# Minibinder edits against a Pseudoteredinibacter RanBP2-type domain-containing protein

This site posed a problem of mixed chemistry. Aromatic side chains lay among serines, amides and acidic groups, spread over helices and loops, so a binder had to cover nonpolar surface without stranding polar atoms. The target was a RanBP2-type domain-containing protein from Pseudoteredinibacter, possibly a single domain of it. The structures and the effect of each sequence change were predicted computationally, not measured.

Target sequence: MKLLHTQENTFSLSNIQNLIEAEGISTLIKNQHLGAGSGEMPHFETWPELWVHNDADYPRAKVILDKILEQQSAPAEAWNCGACGEENDASFEICWQCGSDS

Starting binder: DKRRERIAKRQDKALEFLGEELDRRREYVRRVGEGLERGRRYQRAGMKFLKDLIKDFRVTTSLRLRRHILEAINEQIRINKEIARELRELKRNQ

This is the structural model for those sequences.
């Protein structure tokens, strides 16, 4: 098996896993429990890891992963909330301060 | 069929992780009063978590999972507002 991806956010990693599995690639996550306690644990602990079971699947899995990461980071302009005036990063579809979508 | 069932079980597990994260974030609100430094860390963590949820929403196609992520986004926004309010109170008392 071969390490494909790691990140601190366990929910996000599991979501990526399922997107790759939907393409017919067998995977597993290691160190799941370490991420679950991140708020109470030292930050120097290892993050959860996403592994590809079959080494032959790694190149295809990498292409799929790179596409997912690009879609997550789709470019968009920052926007100002019409309700509270706060500037929001392009990645926020609703205002982080007040919950308005304008 | 076995792949779809496996994915569905993993989605349920992922939603458990999401719930645990939100519970931790709710607890941070109660702990902001412990100090300005700790409260600022909680604020940064909440903003990062919200950004991650939005990134997850962008790539998620399952209607069930999208609905749960949206609910989590709304809840984290409420939490972020509470943290910001508590930080303003701490700054005023310094």
């Amino acid at each position: 098996m071969k390490l494909l991806h790691t990140q601190e956010n366990t929910f996000s990693l599991s979501n990526i896993q399922n997107l790759i599995e939907a393409e017919g690639i067998s995977t597993l996550i290691k160190n799941q429990h370490l991420g679950a306690g991140s708020g109470e644990m030292p930050h120097f602990e290892t993050w959860p890891e996403l592994w590809v079971h079959n080494d032959a699947d790694y190149p295809r899995a990498k292409v799929i992963l790179d596409k997912i990461l690009e879609q997550q980071s789709a470019p968009a302009e920052a926007w100002n909330c019409g309700a509270c005036g706060e500037e929001n990063d392009a990645s926020f579809e609703i205002c982080w301060q007040c919950g308005s979508d304008s | 069929d076995k792949r779809r069932e496996r994915i569905a079980k993993r989605q349920d597990k992922a939603l458990e992780f999401l719930g645990e994260e939100l519970d931790r974030r709710r607890e941070y609100v109660r702990r902001v009063g412990e100090g300005l430094e700790r409260g600022r860390r909680y604020q940064r963590a909440g903003m990062k978590f919200l950004k991650d949820l939005i990134k997850d929403f962008r790539v998620t196609t399952s209607l069930r999972l999208r609905r749960h992520i949206l609910e989590a986004i709304n809840e984290q926004i409420r939490i972020n507002k509470e943290i910001a309010r508590e930080l303003r109170e701490l700054k005023r008392n310094q």

The binder had 94 residues in three helices. Each round edited the best design so far, called the reference, and was compared with it. Residues are the binder's unless assigned to the target.

## The helix 2 face and its neighbours

Round 1 introduced M47K+I54Y+D56N, all in helix 2, and outperformed the starting design in silico. K47 kept methionine's contact with target W96, reached F92 and hydrogen-bonded to the E87 backbone. Y54 covered target S91 and F92, as isoleucine had, and added a hydrogen bond to the E93 backbone. N56 stayed against target F11 and S12 and gained a hydrogen bond to N15. Adding polar partners while keeping nonpolar contact probably helped, although no edit was isolated. All three were carried forward.

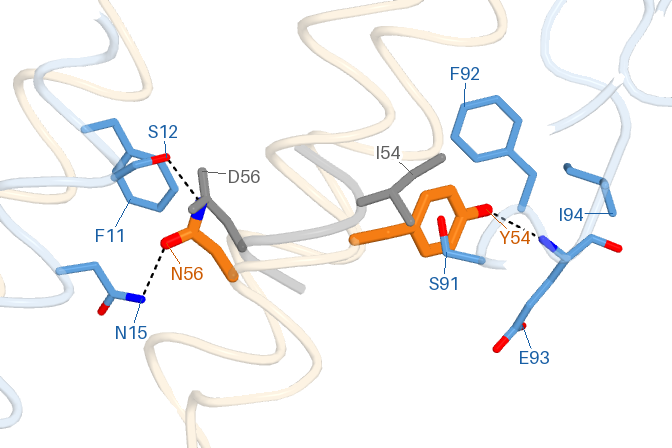
D56N and I54Y near target F11, S12, N15 and S91–I94, with old side chains gray, new ones orange and target residues blue. Only one of the repeated predictions is pictured each time, with dashes for its possible hydrogen bonds; the text follows the consensus of the predictions, so the two can differ.

With L18F+R58K+K81R in round 2, computed binding went down. F18 in helix 1 met target F11, as leucine had. K58 still bonded to target Q71 but lost arginine's hold on Q72, while R81 in helix 3 added a hydrogen bond to the target C98 backbone. These small exchanges did not clearly explain the decline, and the reference stood.

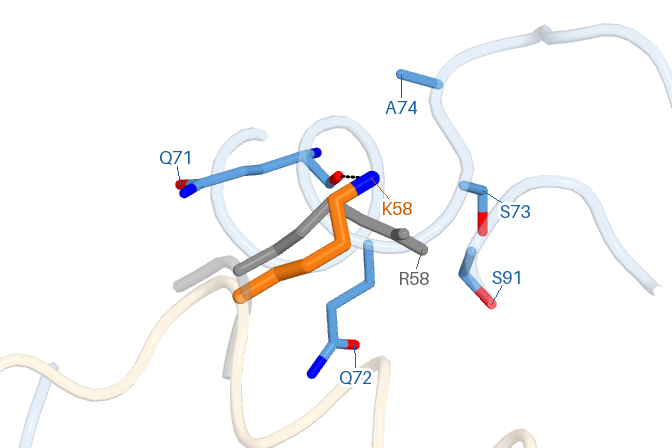
R58K beside target Q71–A74 and S91.

R31Q+L50E+Y54A, in round 3, was predicted to be severely damaging. Q31 gave up arginine's salt bridge to target E40 and its contact with G39. E50 lost target W96 and set a carboxylate against F92, where leucine had suited both rings. A54 was too short to replace tyrosine along target S91–E93. Uncovering this aromatic patch was a likely cause, and the edits were discarded.

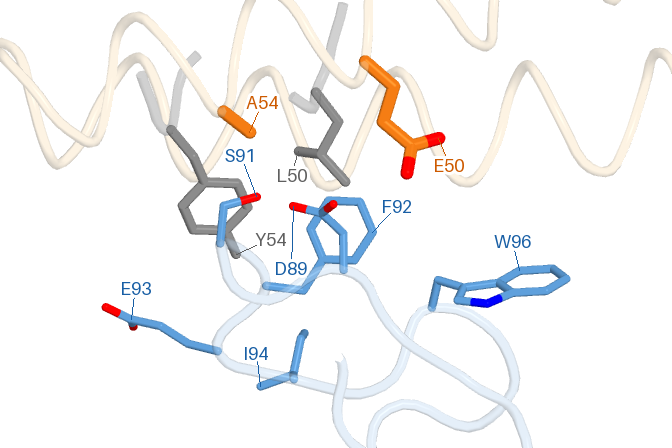
Y54A and L50E near target D89, S91–I94 and W96.

## The target's helical surface

Round 4 tested A14T+R58Q, and computed binding went up. In helix 1, alanine had touched only target F11, whereas T14 also met S14 and N15 and hydrogen-bonded to S14 and N18. Threonine's methyl and hydroxyl plausibly suited this boundary between a ring and polar side chains. Q58 dropped arginine's contact with target Q72 and bonded to Q71 through its own backbone, suggesting that the Q72 contact was dispensable. Both edits entered the reference.

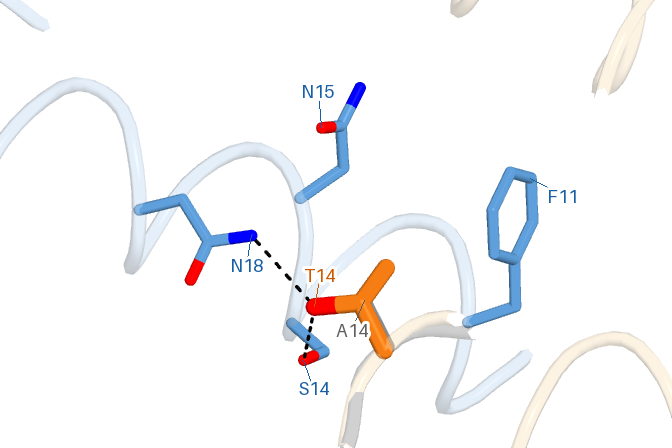
A14T among target F11, S14, N15 and N18.

The round 5 variant, T14L+K47Y+N56T, underperformed in silico. L14 reached target L34 but could not form threonine's hydrogen bonds, and T56 lost those that asparagine had made to target S12 and N15. Y47 exchanged a bond to the target E87 backbone for one to the D89 backbone. The added nonpolar contact apparently did not repay the polar losses, and none of the edits was kept.

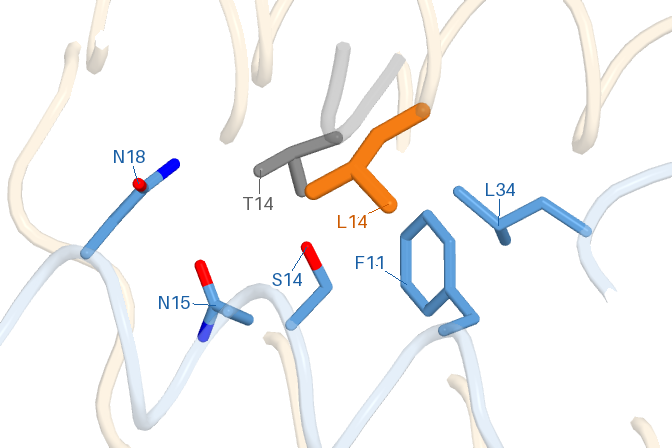
T14L with target F11, S14, N15, N18 and L34.

In round 6, D52E+V59A+I77E sent computed binding sharply down and was rejected. The binder shifted, and E52 bonded to target S12 where aspartate had bonded to N9. Valine at the end of helix 2 had nestled among target L19, I68, Q71 and Q72, but A59 only grazed that area. E77 lost isoleucine's contact with target I94. Weakening two separate hydrophobic contacts may have let the binder slide.

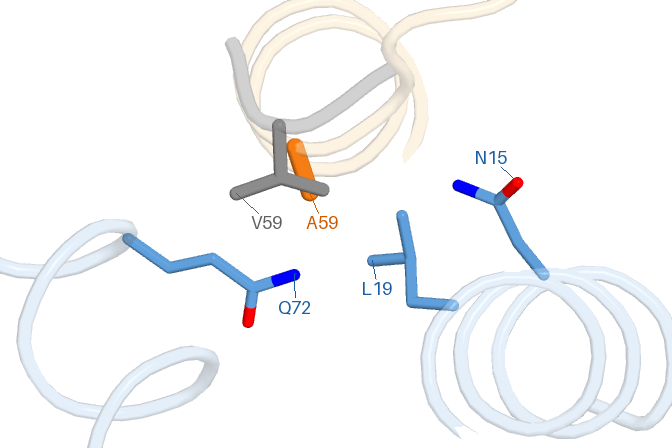
V59A near target N15, L19 and Q72, with the old binder laid onto the new pose.

## The target's loops

Round 7 combined K51F+I77Y+K81V and was predicted to be advantageous. F51 lay against target D89 and F92, giving up lysine's salt bridge to D89. In helix 3, Y77 kept isoleucine's contact with target I94, added W96 and hydrogen-bonded to the backbones of E93 and I94. V81 touched target C98, as lysine had. Tyrosine seemed well matched to a loop offering both nonpolar side chains and accessible backbone, but the gain belonged to the set, which became the reference.

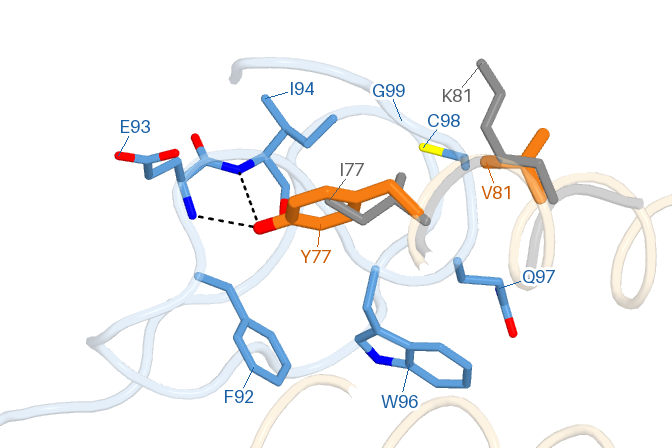
I77Y and K81V along target F92–I94 and W96–G99.

F17Y+L50F+Y54S underperformed by a wide margin in silico in round 8 and was dropped. Y17 kept phenylalanine's contacts with target T10, F11, S14 and L34 and added a hydrogen bond to Q32. However, neither F50 nor S54 held a steady contact, and Y77 lost its bonds to the target backbone. Losing leucine and tyrosine from around target F92 probably outweighed the new bond.

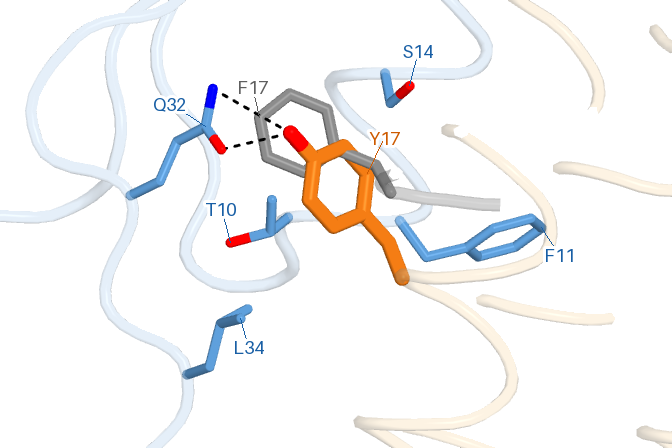
F17Y with target T10, F11, S14, Q32 and L34.

Round 9 brought E21Q+K55Y+Y77M, and computed binding fell steeply. No reliable bound arrangement emerged, so only the former contacts could be read. The binder's E21 had just brushed target N9, and K55 had lain against target Q72. Methionine could not reproduce Y77's hydrogen bonds to the target loop, one possible reason for the fall. The reference was retained.

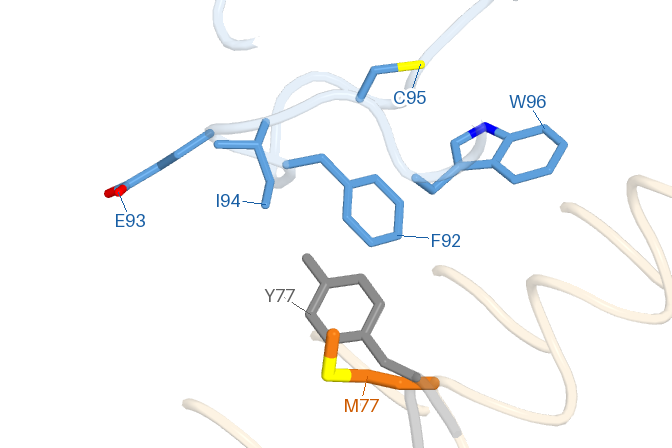
Y77M beside target F92–W96.

L50Y+L53I+Y54W, tried in round 10, was predicted to be highly damaging and was set aside. The binder's placement became uncertain. L50 and Y54 had shared target F92, and L53 had touched target F11. Larger rings may have crowded the loop, and tryptophan lacked the hydroxyl with which tyrosine could reach target E93.

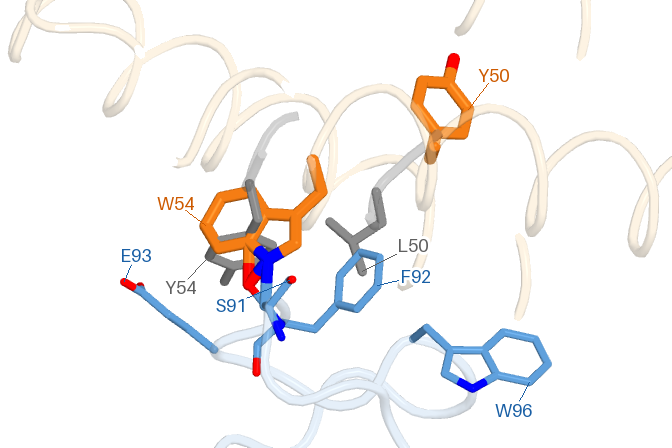
Y54W and L50Y near target S91–E93 and W96.

## Contacts along helices 1 and 2

For L18D+E27L+K55R in round 11, computed binding dropped heavily, and the reference stayed. The complex could not be modelled with confidence. L18 had rested against target F11, E27 against G39 and K55 against Q72. Replacing leucine with a charge beside the F11 ring was a plausible cost, though inseparable from the other edits.

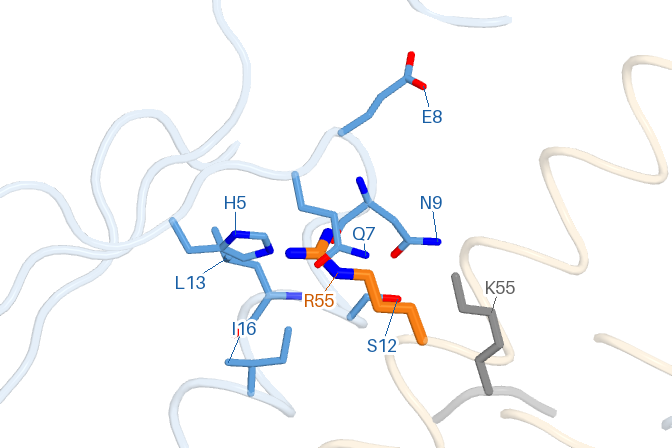
K55R near target H5, Q7–N9, S12, L13 and I16, with the variant laid onto the reference pose.

Round 12, Y54E+N56E+Y77I, greatly underperformed in silico and was not adopted. It yielded no dependable binding geometry. The edits removed both tyrosines that had bonded to target E93 and replaced the amide that had bridged target S12 and N15. Isoleucine had served at position 77 in earlier references, so suspicion fell more on the glutamates, particularly E54 near the acidic target loop.

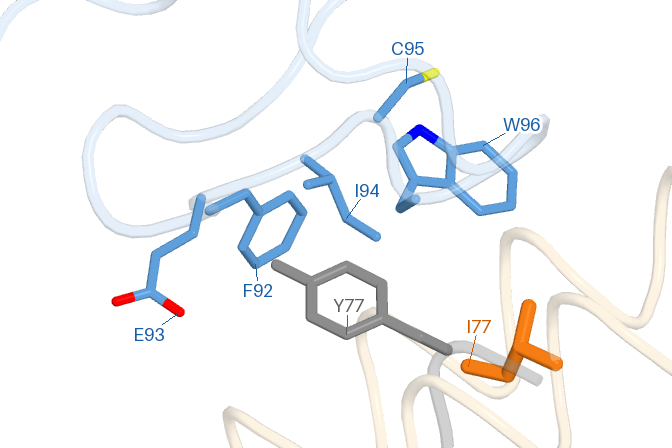
Y77I beside target F92–W96, with the variant laid onto the reference pose.

The prediction for R24Q+K47P+Q58L in round 13 was one of severe damage, with the binder's position unresolved. R24 had touched target P42, K47 had touched target W96, and the Q58 backbone had bonded to target Q71. Proline lacks a backbone NH and may have distorted helix 2. The edits were abandoned.

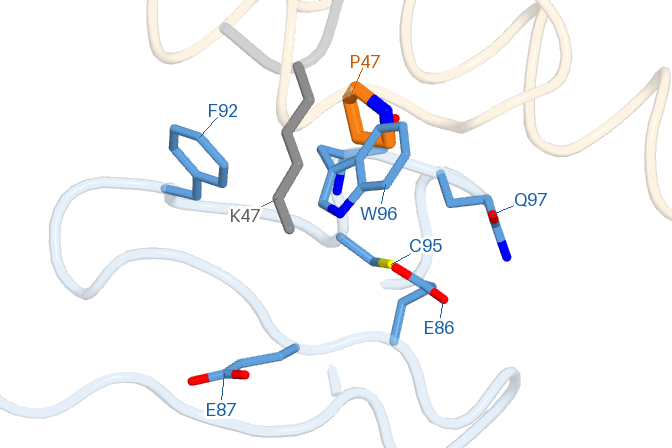
K47P near target E86, E87, F92 and C95–Q97, with the variant laid onto the reference pose.

Computed binding also went far down with R10E+F17I+Y54F in round 14, leaving the reference unchanged. E10 lost arginine's salt bridge to target E21 and only skimmed Q17 and N18, consistent with repulsion between like charges. I17 kept target T10 and F11 but traded S14 and L34 for Q32. F54 still covered target S91 and F92, without the hydrogen bond to E93.

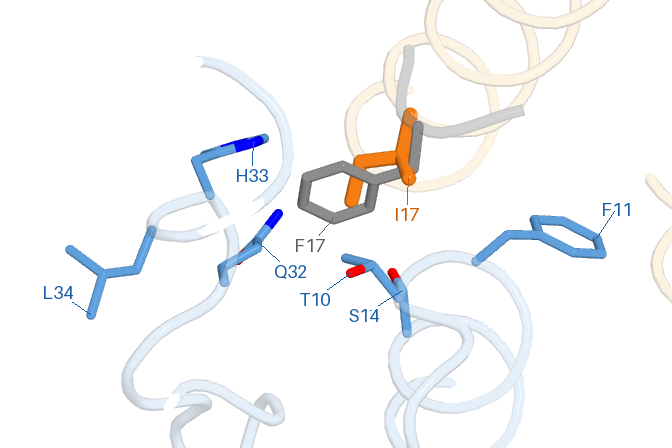
F17I among target T10, F11, S14 and Q32–L34.

## The surroundings of target W96, M41 and F11

In round 15, Q43L+I69T underperformed markedly in silico and was discarded. L43 stayed against target W96 but lost glutamine's hydrogen bond to Q97. In helix 3, the smaller, more polar T69 hardly reached target F11, which isoleucine had covered. Either loss could have contributed, and F51 also slipped off target F92.

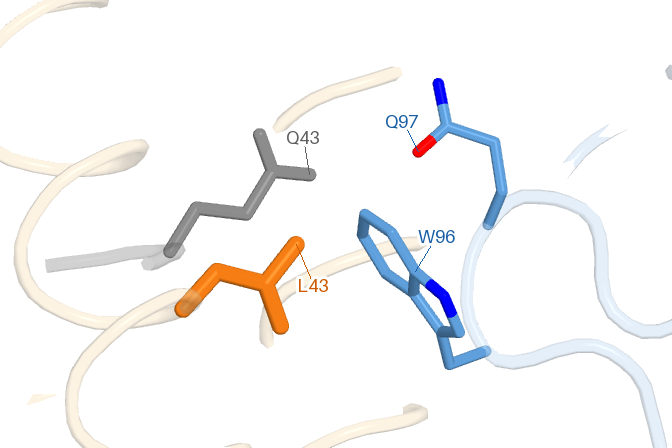
Q43L beside target W96 and Q97.

Round 16 applied E20D+E21L+Y42W, which was predicted to be very damaging and was not kept. No trustworthy complex was obtained. In the reference, the binder's E20 and E21 had only glancing contacts, with target L34 and G35 and with target N9 respectively, while Y42 lay against target M41. Such modest contacts did not explain so large an effect.

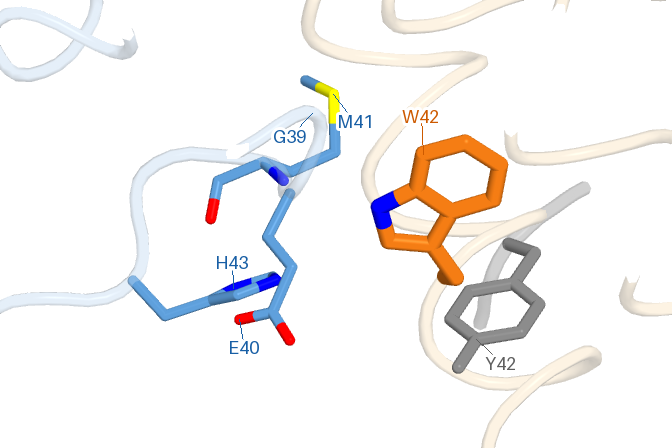
Y42W near target G39–M41 and H43.

With Y42N+N56G in round 17, computed binding went down steeply, and the binder again had no well-defined placement. Asparagine offered less surface than tyrosine to target M41. Glycine removed the side chain that had met target F11, S12 and N15, and may also have loosened helix 2. Neither edit was retained.

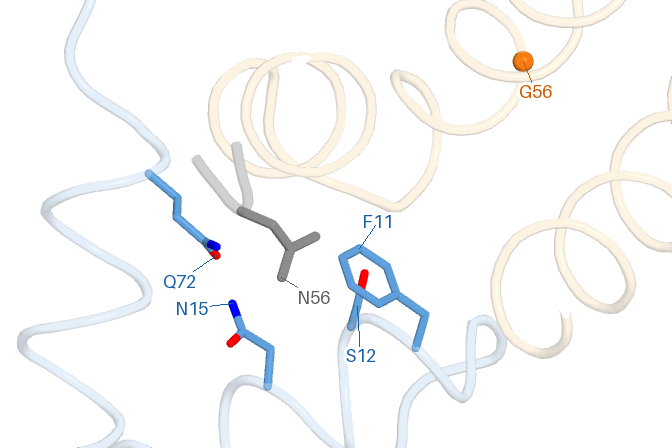
N56G near target F11, S12, N15 and Q72, with the variant laid onto the reference pose.

## The complete interface

The best design overall came from round 7 and carried A14T+M47K+K51F+I54Y+D56N+R58Q+I77Y+K81V. It far outperformed the starting design in silico, and its interface was predicted with confidence.

Final binder: DKRRERIAKRQDKTLEFLGEELDRRREYVRRVGEGLERGRRYQRAGKKFLFDLYKNFQVTTSLRLRRHILEAINEQYRINVEIARELRELKRNQ

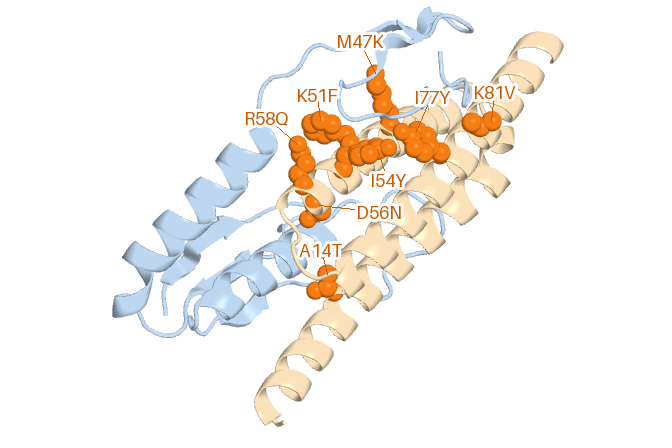
The whole final complex, with the target pale blue, the binder pale orange and side chains that differ from the start as orange spheres.

Because edits came in groups, the preferences at individual positions remained inferences. The predictions favored nonpolar cover for the target's aromatic patches: F17, L18, L53 and I69 around target F11, and L50 and F51 by target F92, with L50 also reaching W96. They favored tyrosines at 54 and 77, which paired ring contact with hydrogen bonds to the target loop around E93, and a hydrophobe larger than alanine at 59, facing target L19 and I68.

At the polar margins, the predictions favored compact hydrogen-bonding side chains, T14 for target S14 and N18 and N56 for target S12 and N15. The best design also kept Q43 for target Q97 and a positive charge at 10 opposite target E21. The predictions disfavored variants that put acids against the aromatic patches or target E21, shrank the nonpolar contacts, set larger rings at 50 or 54, or placed proline or glycine in helix 2.